The target is a FAS1-like dehydratase domain-containing protein.

Target sequence: MIDPAIVGKRITSSTDFTVNQDAITRFCQAIGERDDSIAPPTFSFTFIIAAFEETLKGAGVDWSRMVHGDQRFEIREPIKAGDKLSISSTVESVRSAAGNELVTVRADIEREGQEIIHAWSTLVVRG

Starting minibinder sequence: MRRWRRSRKYVLQASFIPNPDDPDDFEDGPSAIIEFPDGSEARFEFDDGEPPDREEFLRRLREEHGLSEEDAVILYDLVRHLFIFR

Modelled complex:
Amino acid sequence: MIDPAIVGKRITSSTDFTVNQDAITRFCQAIGERDDSIAPPTFSFTFIIAAFEETLKGAGVDWSRMVHGDQRFEIREPIKAGDKLSISSTVESVRSAAGNELVTVRADIEREGQEIIHAWSTLVVRG
Amino acid sequence: MRRWRRSRKYVLQASFIPNPDDPDDFEDGPSAIIEFPDGSEARFEFDDGEPPDREEFLRRLREEHGLSEEDAVILYDLVRHLFIFR
Repeated sequence: MIDPAIVGKRITSSTDFTVNQDAITRFCQAIGERDDSIAPPTFSFTFIIAAFEETLKGAGVDWSRMVHGDQRFEIREPIKAGDKLSISSTVESVRSAAGNELVTVRADIEREGQEIIHAWSTLVVRG
Repeated sequence: MRRWRRSRKYVLQASFIPNPDDPDDFEDGPSAIIEFPDGSEARFEFDDGEPPDREEFLRRLREEHGLSEEDAVILYDLVRHLFIFR
């Protein structure tokens, strides 16, 4: 059972995440995108999930029962190689429905003091 | 201090589980909504978790919502990737 006291918990990465071209290229190849000059928008998801896991640490999430229920992005600027990104993760809500638990977490991505992407994931942990 | 009234380029909302009471039930299929800065929306529904047809998706965004081809491709790739990696 997820501890609802985690609502409002926020963690900001202590070290900027540096985006390298090899990571962008491998992601593009895996999804069939030929143009690797900028990161596809979902590239950010590869490090956002790690931030969500850290923020939910100790909250009672059974990751073996988790499915991705919803995803929301607000996109201002694309990510490109060489970017140094600050990532913050916040637990926005925890609720229950029909024996499942639903957790919404938000990631805020900044580059050089500017917010470039906001992302929300609703994780459904099956009962 | 939050700049919520500042213009956002695009908002994408994707729903992978249409029935949260039964997360294995995809009867109506997942959907995606793109909200544009002018307040208009484009809604796409997916068959069995497959992304929409690329040519039609890009056509709608370019012709009906005025997006550049580059921005339309970025949004299509976001939707496609979400349903591949869900």

All structures and outcomes here are computed rather than measured, with each effect judged by comparing predicted interfaces.

## Variant 1: positions 9, 14, 26, 73

Swapping K to P at position 9, A to V at 14, F to L at 26 and V to R at 73 is predicted to give a better binder than the starting design. K9 only grazes the target's I75 and R76, whereas P9 rests against both and E74. V14 keeps the backbone hydrogen bond to target Q71, and positions 26 and 73 make no lasting contact before or after. The added packing may help, but no swap is isolated. All four carry forward in the current lead.

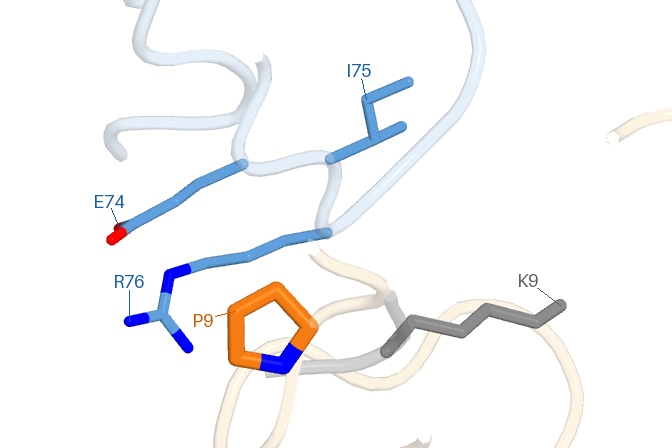
K to P at position 9 beside target E74, I75 and R76, with the old side chain gray, the new orange and the target's residues blue. Each close-up shows one of several predicted models, with close polar atoms joined by dashes; the discussion ignores those that don't recur across predictions.

## Variant 2: position 13

Q to R at position 13 produces weaker predicted binding. Q13 hydrogen-bonds to the target's D70 and R72. Arginine touches both and forms a salt bridge with D70, but gives up those hydrogen bonds. Neutral glutamine plausibly suits this oppositely charged pair better, since a positive side chain attracts one and repels the other.

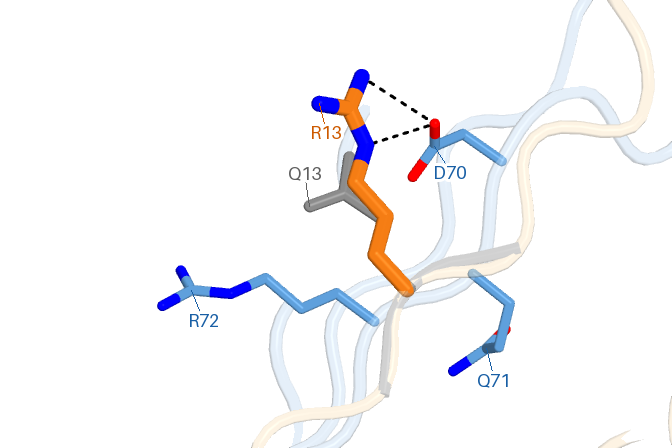
Q to R at position 13, with target D70, Q71 and R72.

## Variant 3: position 81

Swapping H to Q at position 81 is expected to leave binding about the same. Both residues lie against target I31 and T42 and hydrogen-bond to T42, and glutamine also reaches F27. It seems to do histidine's job without improving on it, and H81 stays.

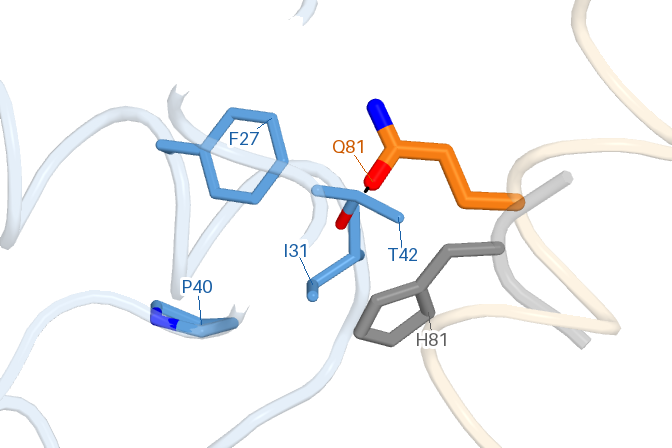
H to Q at position 81, with target F27, I31 and T42.

## Variant 4: positions 13, 17, 82

Relative to the current lead, a variant with Q to R at position 13, I to V at 17 and L to M at 82 is predicted to bind worse. R13 again lacks glutamine's hydrogen bonds. The shorter V17 holds target G69 but loses V67 and V124, while M82 adds target T42. The backbone bond from binder Y10 to target I75 also disappears. R13, unfavorable alone, may explain part of the decline.

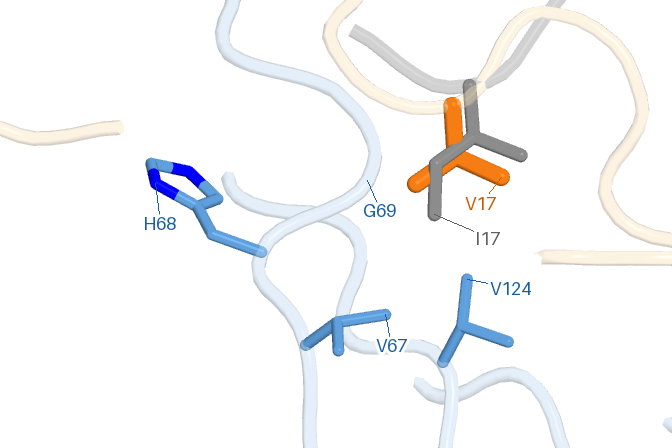
I to V at position 17, with target V67, G69 and V124.

## Variant 5: positions 10, 20, 74

With Y to H at position 10, P to L at 20 and I to R at 74, we'd expect much stronger binding than the current lead's. H10 keeps the backbone bond to target I75. Where P20 meets only target L102, L20 also covers G69 and T122. I74 merely brushes target P41, but R74 forms a salt bridge with E33.

Broader packing and a new charge pair are both plausible causes, though the binder also shifts on the target and the credit cannot be divided. This variant becomes the current lead.

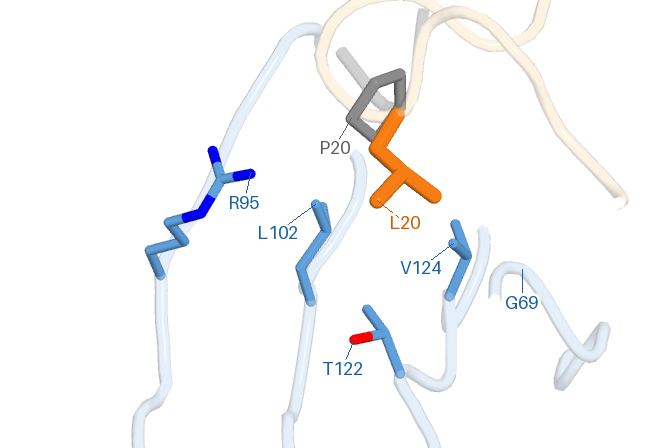
P to L at position 20, with target G69, L102 and T122.

## Variant 6: position 82

L to M at position 82 is predicted to leave the binder on par with the current lead. Leucine sits against target F45 and F73; methionine keeps F73 and trades F45 for T42 and Q71. This helix position apparently accepts either hydrophobic side chain, and L82 stays.

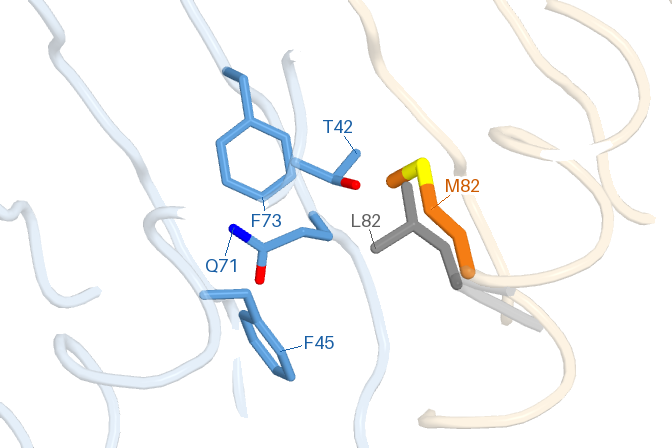
L to M at position 82, with target T42, F45, Q71 and F73.

## Variant 7: position 78

L to M at position 78 produces weaker modelled binding. On the same helix, L78 contacts target P41 and T42, but methionine retains only P41. Leucine's branched shape may fit this loop better. Notice that a swap tolerated one helical turn away need not be tolerated here.

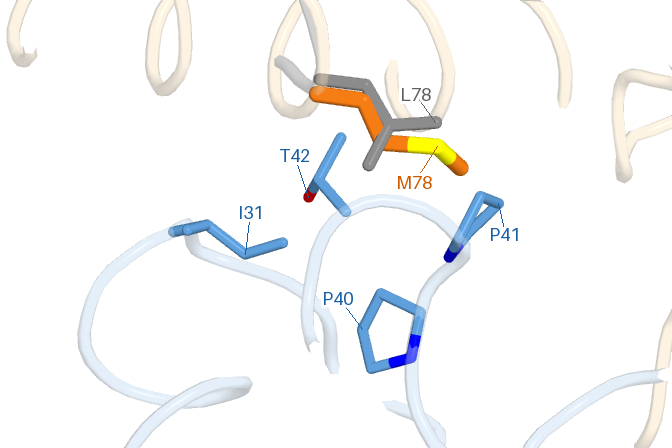
L to M at position 78, with target P41 and T42.

## Variant 8: positions 13, 16, 81

Swapping Q to M at position 13, F to Y at 16 and H to V at 81 is expected to make binding far weaker. M13 cannot supply glutamine's hydrogen bonds to target D70 and R72, and Y16 loses target Q71. V81 still touches target F27 and I31. Binder D24 also loses its salt bridge to target R126, so missing polar contacts may contribute.

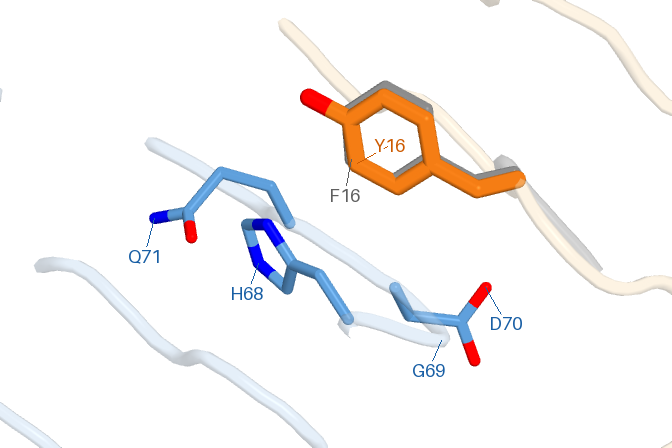
F to Y at position 16, with target H68 through Q71.

## Variant 9: positions 11, 13, 16, 17

Relative to the current lead, combining V to T at position 11, Q to R at 13, F to L at 16 and I to L at 17 greatly weakens predicted binding. T11 still meets target R72, and L17 adds target V67. However, R13 exchanges hydrogen bonds for a salt bridge, and L16 no longer reaches target D70 or Q71. The binder shifts, and its S15 loses a hydrogen bond to D70, suggesting a looser hold along this target strand.

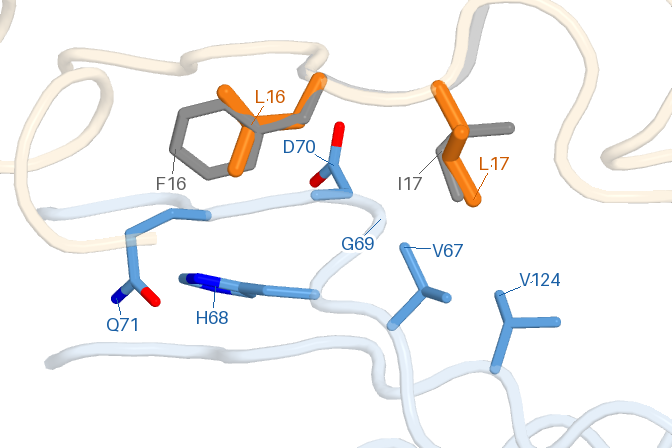
F to L at position 16 and I to L at 17, with target V67 through Q71 and V124.

## Variant 10: positions 4, 13, 15, 78

For W to F at position 4, Q to T at 13, S to W at 15 and L to I at 78, we'd expect binding far weaker than the current lead's. F4 gives up tryptophan's contacts with target E33, I38 and P41. T13 and W15 touch the target but lose the hydrogen bonds to D70 and R72, and binder H10 loses its backbone bond. I78 adds target F73 and I75, apparently too little to compensate.

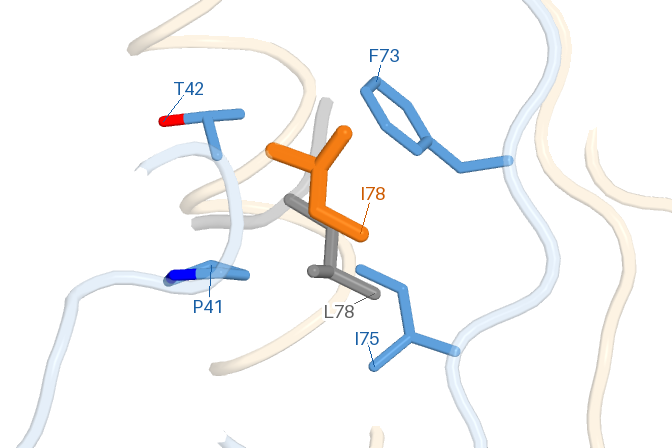
L to I at position 78, with target P41, T42, F73 and I75 and the old binder overlaid on the new pose.

## Variant 11: positions 12, 14, 16, 78

L to P at position 12, V to Y at 14, F to L at 16 and L to G at 78 are predicted to make a far poorer binder. In the current lead, L12, V14 and F16 form backbone bonds with target F73, Q71 and G69. The variant cannot be placed reliably, so its contacts are unknown. In general, proline lacks the backbone NH used in strand pairing, and glycine destabilizes helices; either could matter here.

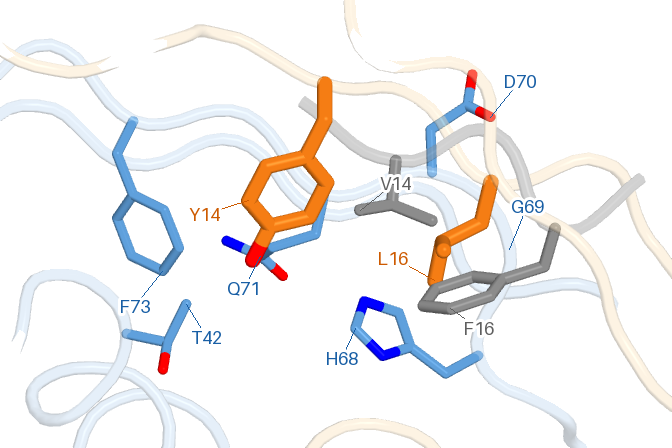
F to L at position 16 and V to Y at 14, with target T42, H68 through Q71 and F73.

## Variant 12: positions 12, 16, 82

Together, L to V at position 12, F to Y at 16 and L to V at 82 produce much weaker predicted binding. V12 and Y16 preserve the earlier contacts, while the smaller V82 trades target F45 for Q71. Elsewhere, target E33 loses its salt bridge with binder R74 and lies near the binder's similarly charged D77. That may hurt, but the local contacts hardly explain so large a drop.

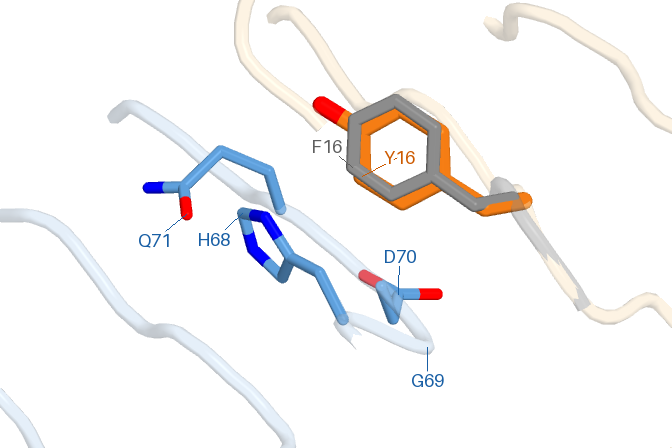
F to Y at position 16, beside target H68 through Q71.

## Variant 13: position 23

Swapping P to W at position 23 is expected to make little difference to binding. This loop proline only skims target N100, V124 and R126, and tryptophan finds no stable contact. Extra bulk seems to offer nothing without a surface to settle on, and P23 stays.

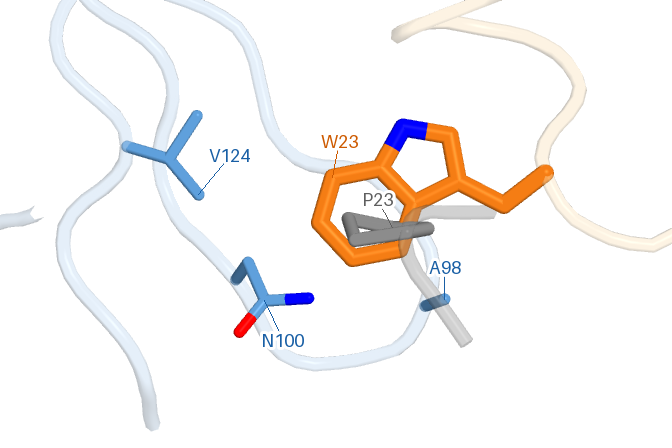
P to W at position 23, with target A98, N100 and V124 and the old binder overlaid on the new pose.

## Variant 14: positions 17, 21, 80, 86

Relative to the current lead, a variant with I to A at position 17, D to E at 21, R to Y at 80 and R to Y at 86 is predicted to bind more weakly. A17 keeps its backbone bond but stops packing against target G69 and V124. E21 preserves the salt bridge to target R95 while leaving A97. Position 80 has no steady contact either way, and Y86 adds target F45 to H68. Lost bulk at 17 is a reasonable suspect, as in variant 4, but is never tested alone.

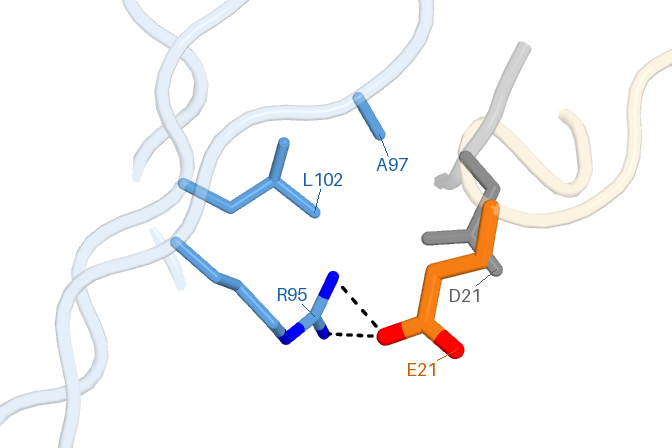
D to E at position 21, with target R95, A97 and L102.

## Variant 15: position 85

For F to N at position 85, we'd expect stronger binding than the current lead's. Both side chains only graze target F45, although binder H81 gains a contact with target A30. The contacts do not really explain the improvement; perhaps a small polar residue suits the interface edge. N85 joins the current lead.

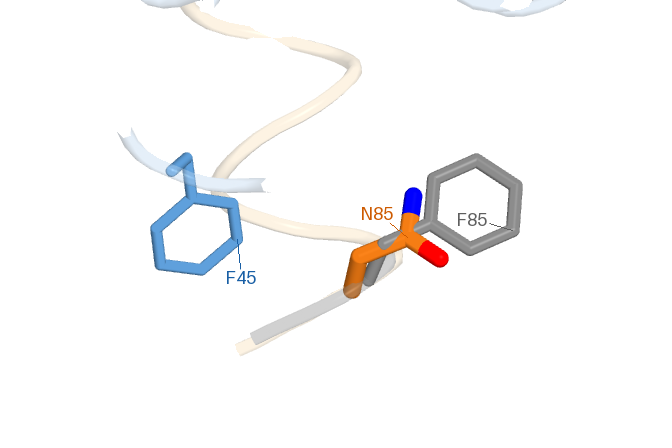
F to N at position 85, with target F45.

## Variant 16: positions 12, 13, 16, 85

L to E at position 12, Q to N at 13, F to W at 16 and N to Q at 85 are predicted to give a much poorer binder. No dependable arrangement emerges for comparing contacts. Placing a charge opposite target F73, or shortening the side chain that links target D70 and R72, could unsettle the binder's strand.

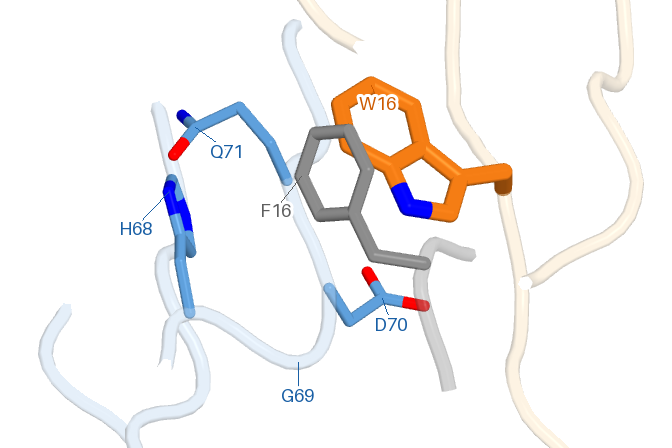
F to W at position 16, with target H68 through Q71 and the variant overlaid on the earlier design's pose.

## Variant 17: positions 13, 15, 20, 82

Q to M at position 13, S to T at 15, L to D at 20 and L to S at 82 produce far weaker computed binding. Again, the binder's placement is uncertain. The swaps remove Q13's hydrogen-bonding group and put polar residues where L20 meets target G69 and T122 and where L82 meets target F45 and F73. Any of these could contribute.

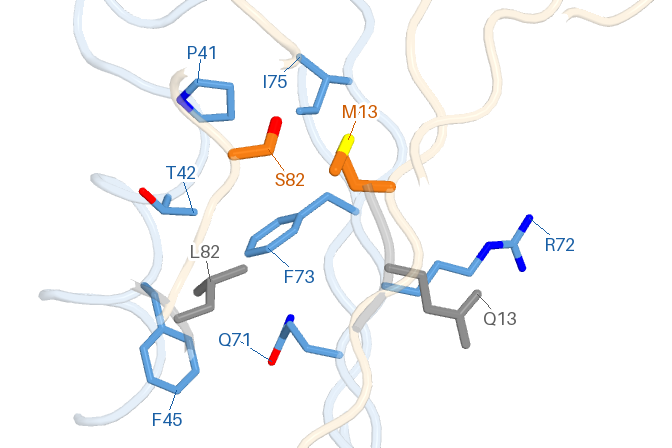
Q to M at position 13 and L to S at 82, with target residues including F45, R72 and F73.

## Variant 18: positions 16, 74, 82

Swapping F to W at position 16, R to Y at 74 and L to Q at 82 is expected to make binding weaker. W16 retains phenylalanine's contacts. Uncharged Y74 lies against target E33 and P41 without the salt bridge, and polar Q82 keeps target F73 but loses F45. Both losses are plausible causes.

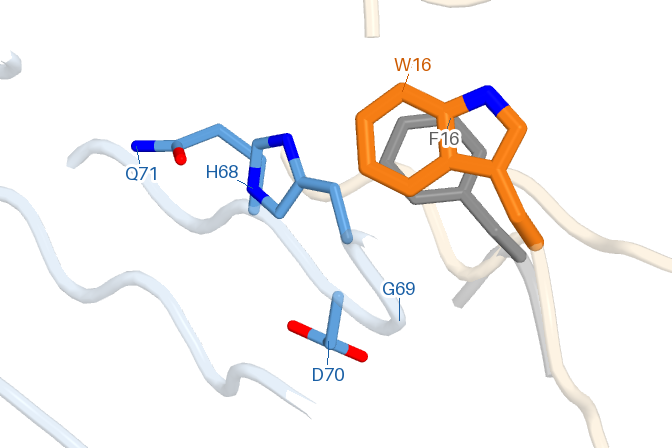
F to W at position 16, beside target H68 through Q71.

## What this target wants

The best design is variant 15, which also carries the swaps of variants 1 and 5 and is predicted to bind far better than the start.

Final sequence: MRRWRRSRPHVLQVSFIPNLDDPDDLEDGPSAIIEFPDGSEARFEFDDGEPPDREEFLRRLREEHGLSEEDARRLYDLVRHLFINR

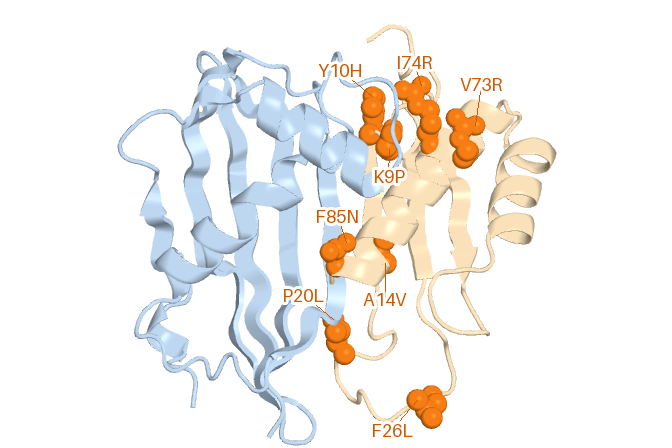
The final complex, with the target pale blue, the binder pale orange and side chains that differ from the start as orange spheres.

The predictions favor a binder whose backbone, at positions 10, 12, 14, 16 and 17, pairs with the target strand from G69 to I75. Along that stretch they favor neutral hydrogen-bonding side chains, Q13 and S15, facing target D70 and R72, followed by hydrophobic F16, I17 and L20. On the binder's helix, they favor leucine at 78, histidine or glutamine at 81, leucine or methionine at 82, and asparagine over phenylalanine at 85. Around this core, binder R3, D21, D24 and R74 pair with target D35, R95, R126 and E33, respectively.

The clearest swaps to avoid are arginine at 13 and methionine at 78, each predicted to weaken binding alone. The predictions also lean against replacing L12 or F16, shrinking I17, putting small or polar residues at 82, and removing the charge at 74, though that evidence comes only from combined swaps.